# Side-chain replacements in a minibinder against decarboxylase AgnL1

Target, decarboxylase AgnL1 from Paecilomyces divaricatus: MPDASEIPPPPPGAPGTQFLCLTICGYRRPGMSEEDYRHHMTQVSAPMTQDLMVKYGVKRWTMVHNTSETRALMSRLFDHQMTQLADFDCFSQVVFESVEEYRRMKEDAWYQEHLVGDHEKFADTQRSRMTLGWITELIRDGKVVKGTQ

Starting design, a helical minibinder of 75 residues: MSEEERRERRRRLFNRLIDKLFEVMSASPEDFPEALKEFEEAYKELLPAIKDPEDKAKLIRLFEKFLKIIRRRHQ

Folding the sequences together gives this model.
Amino acid sequence: MPDASEIPPPPPGAPGTQFLCLTICGYRRPGMSEEDYRHHMTQVSAPMTQDLMVKYGVKRWTMVHNTSETRALMSRLFDHQMTQLADFDCFSQVVFESVEEYRRMKEDAWYQEHLVGDHEKFADTQRSRMTLGWITELIRDGKVVKGTQ
Amino acid sequence: MSEEERRERRRRLFNRLIDKLFEVMSASPEDFPEALKEFEEAYKELLPAIKDPEDKAKLIRLFEKFLKIIRRRHQ
Repeated sequence: MPDASEIPPPPPGAPGTQFLCLTICGYRRPGMSEEDYRHHMTQVSAPMTQDLMVKYGVKRWTMVHNTSETRALMSRLFDHQMTQLADFDCFSQVVFESVEEYRRMKEDAWYQEHLVGDHEKFADTQRSRMTLGWITELIRDGKVVKGTQ
Repeated sequence: MSEEERRERRRRLFNRLIDKLFEVMSASPEDFPEALKEFEEAYKELLPAIKDPEDKAKLIRLFEKFLKIIRRRHQ
């Protein structure tokens, strides 16, 4: 049996937990290809930021890139209720418990000196939208998650 | 040199490193050796400008990640 110190923390949104999800809905910079946009975000920006996010308590970080290919596949999912398409190029979602910890990350000297402004290298930042909401995980790895808080 | 001037120099050198990374990632096979050399030179210029041991370790780990990414893309 693992001891208590080795038990993994509950996944984000599990029963008895409350996790926030910051979603950045973004557009790629004019002139940047879909491939370069996704590559920069996942292979440059994420590696630059991941360790600091972990230090400040981020539990999950995911990106959804809406490309020409996936938009074409979307037409196979339409029904009478779902005929409108959003045109964002990416949803970047960061899951954490504490707004204060996330703010401390953005105030960290390393972040301020090196990470501020990275979005402008790939994003049309004037068009970006943000939401902050509660995340609830209902199915994980193909299995129903029981209960919520 | 003031602390503010040192900070601005570190920011400039870090931004240069990232700009050179982008150039390596976008380089044609013909341009790749020179682009990689310039990226490595940018790293060598930045590293001694970072005095804090913890920040230096962060940069070293980050550079290693970038080299792995470059190798995968260059193939």

The site lay on helices of the target. Its nonpolar portion included Val44, Pro47, Met48, Leu52 and Trp110, accompanied by polar residues such as His39, Gln43 and His114 and by the charged Asp51, Lys55, Glu113 and Lys121. The starting binder met this surface with helices 1 and 3.

All structures and binding outcomes described here were predicted by computation, and none came from an assay.

## Round 1: Arg10Asn

With Arg10Asn, the predicted association with the target deteriorated relative to the starting design. Arg10, on binder helix 1, had rested against target Glu113 and formed a salt bridge with it. Asparagine is shorter and uncharged, so the loss of that pairing was a likely cause, although the variant could not be placed reliably on the target. Arg10 was kept.

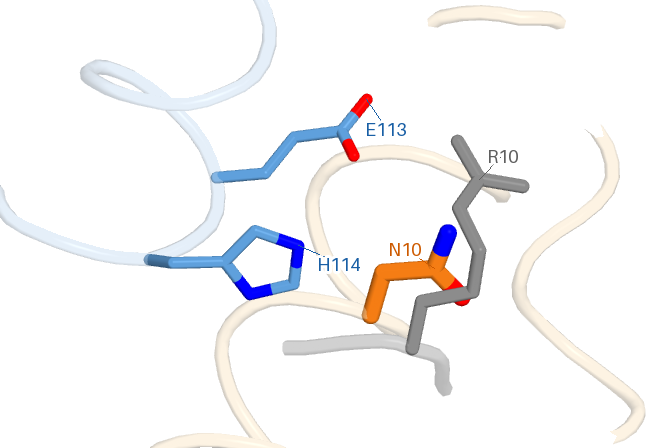
Arg10Asn beside target Glu113 and His114, with the old side chain in gray, the new one in orange and target residues in blue. In every panel, a dashed line is a polar contact in that particular model; the text counts only contacts that most of the models share.

## Round 2: Asp55Val

Carrying Asp55Val, the binder was predicted to attach far less firmly than the starting design. Asp55, on binder helix 3, had lain against target Trp110. Valine might seem a natural partner for an aromatic ring, but its branched shape differs from that of aspartate and can fit awkwardly in a helix. No dependable bound structure emerged to test that explanation, and Asp55 stayed.

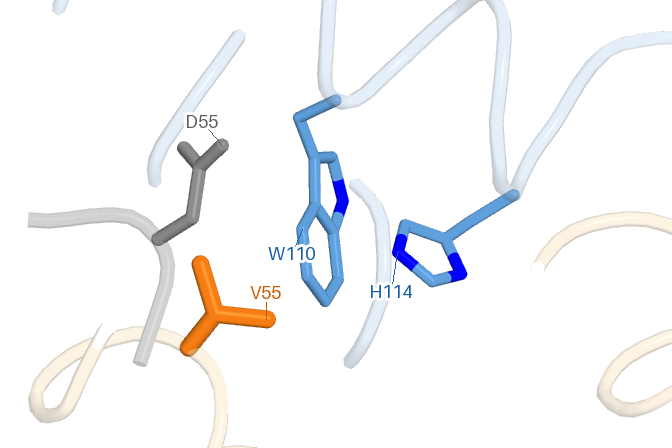
Asp55Val with target Trp110 and His114.

## Round 3: Asp19Trp

Once Asp19Trp was introduced, the starting design became a far weaker binder in the prediction. Asp19, on binder helix 1, had formed a salt bridge with target Lys121. Tryptophan removed the negative charge and added a large ring. Either change could have done the damage, and the variant's position was too uncertain to distinguish them. The replacement was dropped.

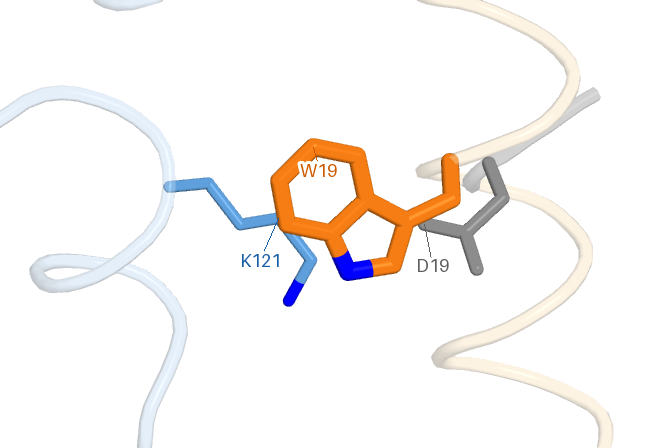
Asp19Trp with target Lys121.

## Round 4: Phe66Gly

Phe66Gly, when placed in the starting design, shifted predicted binding sharply for the worse. The ring of Phe66, on binder helix 3, had leaned on target Val44. Glycine offers no side chain to cover a nonpolar surface and also tends to loosen helices. Both effects may have contributed, though the modelling settled on no trustworthy complex. The starting design remained the best design so far.

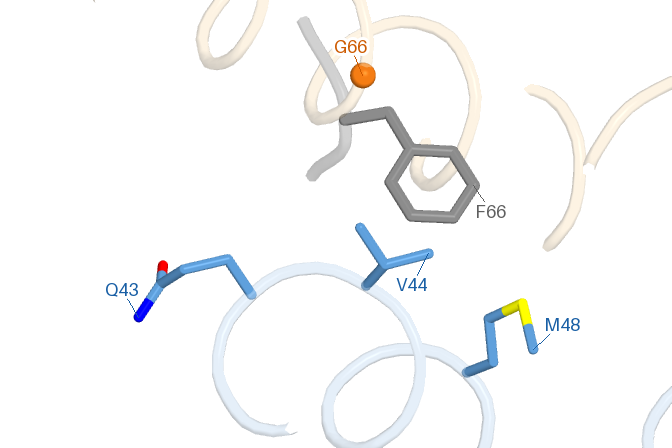
Phe66Gly with target Gln43, Val44 and Met48.

## Round 5: Phe66Tyr

The predicted affinity for Phe66Tyr showed a slight improvement over the starting design. Tyrosine preserved the ring's contact with target Val44, reached target Pro47 and added a hydrogen bond to the Val44 backbone. Together with the glycine result, this suggested that the position needed a substantial side chain and could make use of a hydroxyl.

Elsewhere, the salt bridge between binder Asp19 and target Lys121 disappeared from the model, perhaps limiting the gain. Tyr66 was carried forward.

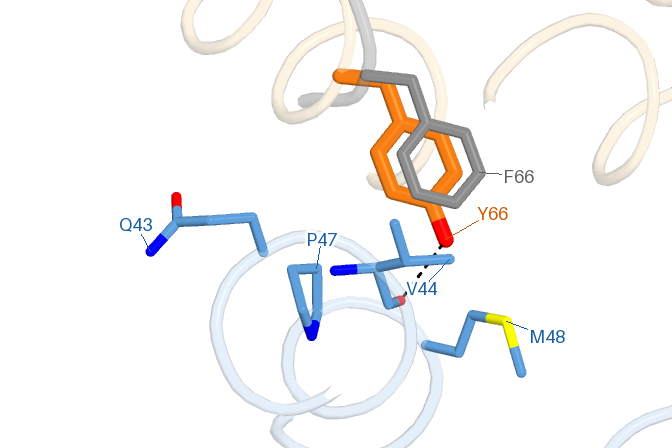
Phe66Tyr with target Gln43, Val44, Pro47 and Met48.

## Round 6: Asp55Val

Modelled engagement of the target waned greatly when Asp55Val was tried in the Tyr66 design. Binder Asp55 had again been in contact with target Trp110, and valine again left the binding arrangement unresolved. The same large loss in both backgrounds argued against valine here, although the contacts did not reveal why. Asp55 was retained.

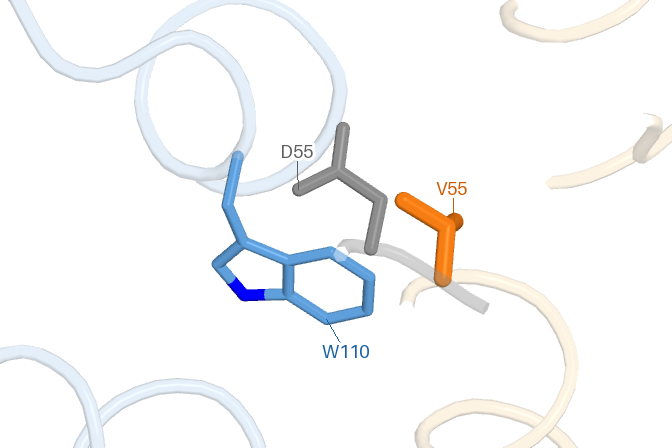
Asp55Val with target Trp110.

## Round 7: Phe14Ser

With Phe14Ser, the computed association deteriorated relative to the best design so far. Phe14, on binder helix 1, had nestled among target Met48, Trp110 and His114, touching two separate stretches of the target chain. A small, polar serine probably could not fill that space or supply similar nonpolar contact. The variant gave no reliable complex to inspect, and Phe14 was kept.

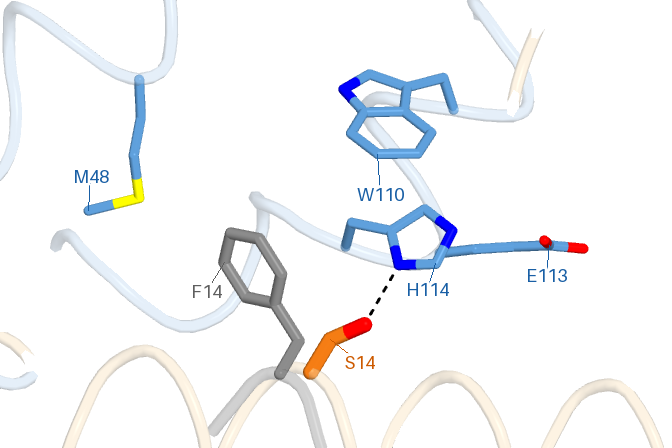
Phe14Ser with target Met48, Trp110, Glu113 and His114.

## Round 8: Leu62Phe

Carrying Leu62Phe, the binder was expected to attach less firmly than the best design so far, though with some doubt. Leu62, on binder helix 3, had sat against target Pro47 and Met48. Phenylalanine touched both and also reached target Val44, but the binder shifted on the site.

In the new arrangement, binder Arg11 hydrogen-bonded to the backbone of target Gln112, while target Lys121 gained a backbone hydrogen bond with binder Asn15 and a contact with binder Ile18. In exchange, binder Arg7, Phe14 and Ile18 lost their packing against target Glu113, Trp110 and Met48, respectively. The larger ring may have displaced helix 1 from a better fit. Leu62 stayed.

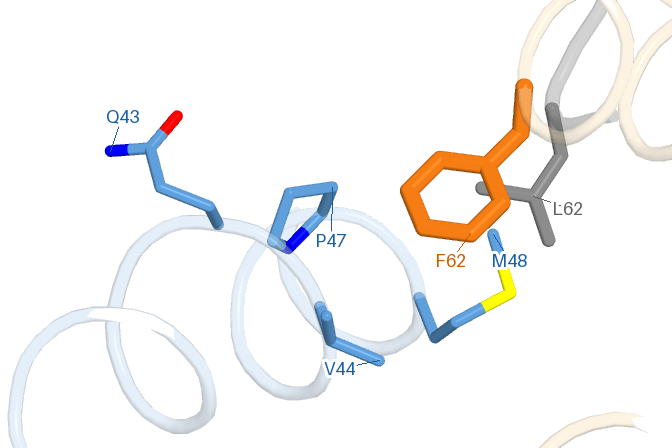
Leu62Phe with target Gln43, Val44, Pro47 and Met48, the old binder laid onto the new pose.

## Round 9: Lys58Met

Once Lys58Met was introduced, the best design so far became a tighter binder in the prediction. Lys58, on binder helix 3, had touched target Trp110 but held its positive charge near target Lys55. Methionine kept the Trp110 contact and also settled against target Asp51 and Leu52. Long and flexible like lysine but neutral, it plausibly relieved repulsion while improving nonpolar packing.

Binder Phe22 and Arg61 also gained packing against target Val44 and Asp51, respectively, and binder Lys65 gained a hydrogen bond to the backbone of target Pro47. Met58 was carried forward with Tyr66.

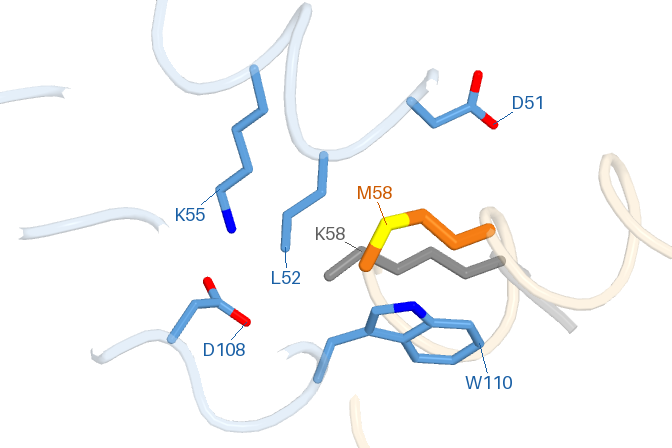
Lys58Met with target Asp51, Leu52, Lys55, Asp108 and Trp110.

## Round 10: Arg73Glu

Arg73Glu, when placed in the best design so far, shifted predicted binding favorably. Near the end of binder helix 3, arginine and glutamate each lay against target His39 and hydrogen-bonded to it, so the local contacts did not explain the gain. A carboxylate may suit histidine better, particularly if the ring carries some positive charge. Binder Met25 also picked up a contact with target Val44. Glu73 was carried forward.

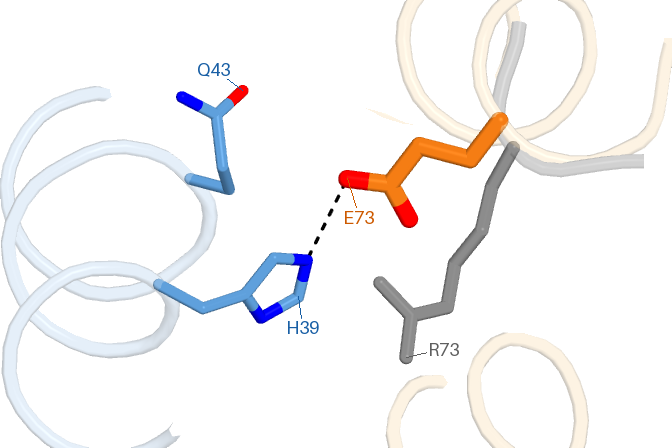
Arg73Glu with target His39 and Gln43.

## Round 11: Lys44Glu

The predicted affinity for Lys44Glu showed no real departure from the best design so far. Binder position 44 lay on helix 2, and neither residue there made lasting contact with the target. The charge reversal was probably too far from the interface to matter, and Lys44 was kept.

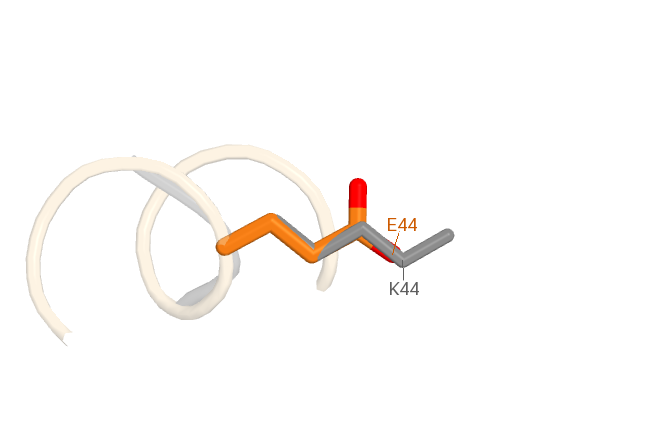
Lys44Glu, with no target residue close enough to be drawn.

## Round 12: Lys65Gln

Modelled engagement by the Lys65Gln variant waned compared with the best design so far. Lys65, on binder helix 3, had lain along target Pro47, hydrogen-bonded to its backbone and to target Gln50, and formed a salt bridge with target Asp51. Glutamine retained only the Pro47 packing and the Gln50 hydrogen bond.

Binder Phe22, Glu54 and Leu59 gained contacts with target Lys121, Lys55 and Trp110, respectively. These apparently did not repay the lost charge pairing and backbone hydrogen bond. Lys65 stayed.

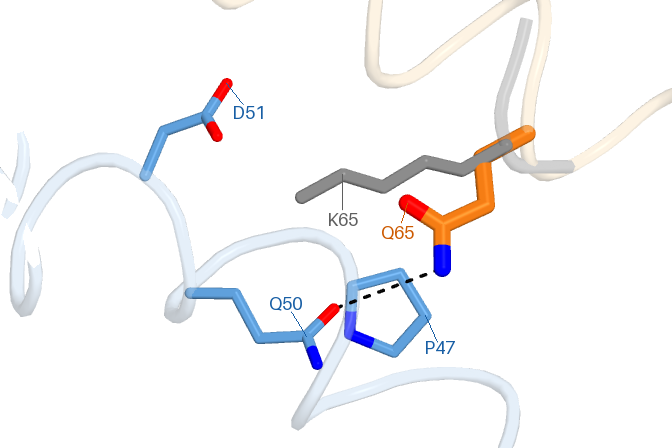
Lys65Gln with target Pro47, Gln50 and Asp51.

## Round 13: Phe22Glu

With Phe22Glu, the predicted association improved slightly over the best design so far. Phe22, on binder helix 1, had by then been resting against target His40. Glutamate gave up that contact and formed a salt bridge with target Lys121. A close approach between the like charges of binder Asp55 and target Asp108 also disappeared. Better charge matching may have narrowly outweighed the lost ring contact. Glu22 was carried forward.

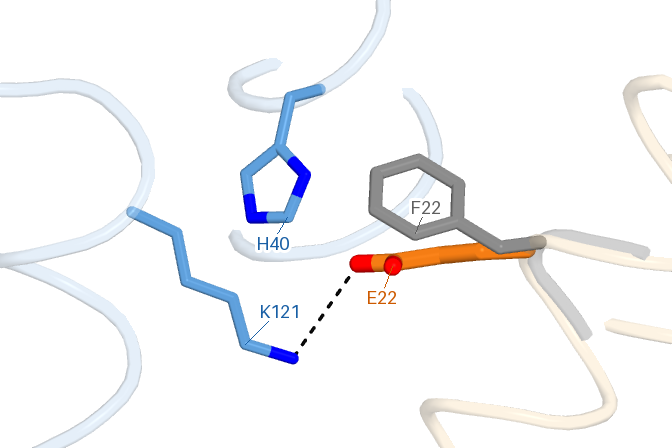
Phe22Glu with target His40 and Lys121.

## Round 14: Ser26Lys

Carrying Ser26Lys, the binder was expected to attach about as firmly as the best design so far. Neither serine nor lysine at this helix 1 position touched the target consistently. Binder Asp55 came near target Asp108 again, and binder Arg7 lost its salt bridge with target Glu113, without an evident net effect. Ser26 was kept.

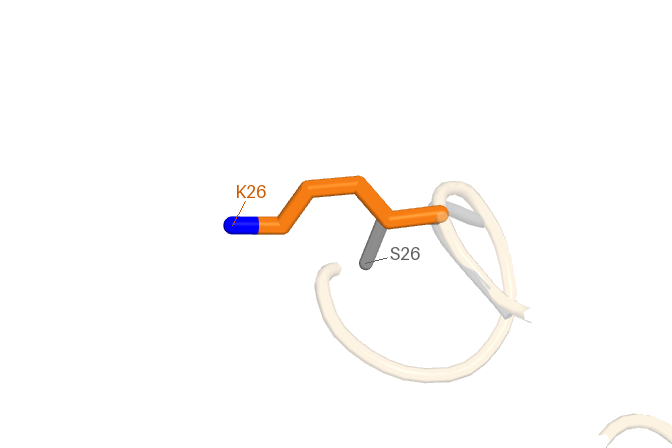
Ser26Lys, with no target residue close enough to be drawn.

## Phe22Glu + Lys58Met + Phe66Tyr + Arg73Glu

The best design overall combined these four replacements. It was predicted to bind far better than the starting design, and its interface was modelled with confidence.

Final sequence: MSEEERRERRRRLFNRLIDKLEEVMSASPEDFPEALKEFEEAYKELLPAIKDPEDKAMLIRLFEKYLKIIRREHQ

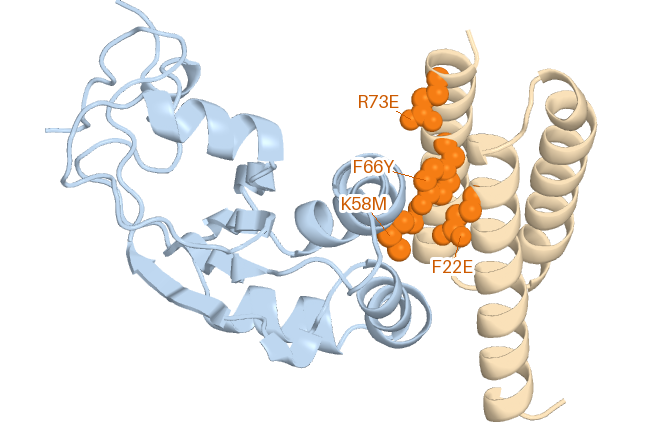
The whole final complex, with the target in pale blue, the binder in pale orange and the side chains from Phe22Glu + Lys58Met + Phe66Tyr + Arg73Glu as orange spheres.

## What this target wants from a binder

The predictions favored a well-fitted nonpolar center. On binder helix 1, aromatic Phe14 met target Trp110 and His114, while Ile18, Leu21 and Met25, which were never varied, covered target Met48 and Val44. On helix 3, they favored a neutral, flexible methionine at 58 beside target Leu52 and Trp110, probably leucine over phenylalanine at 62, and, slightly, a tyrosine at 66 that could hydrogen-bond to the backbone of target Val44.

Around that center, they favored complementary polar partners: binder Arg10 for target Glu113, binder Lys65 for target Asp51, binder Asp19 and Glu22 for target Lys121, and binder Glu73 for target His39.

They disfavored shrinking binder position 14 to serine or 66 to glycine, placing valine at 55 or a positive charge at 58, and the neutral replacements tried at 10, 19 and 65. Charge changes at binder positions 26 and 44, which lacked stable target contacts, left predicted binding essentially unchanged.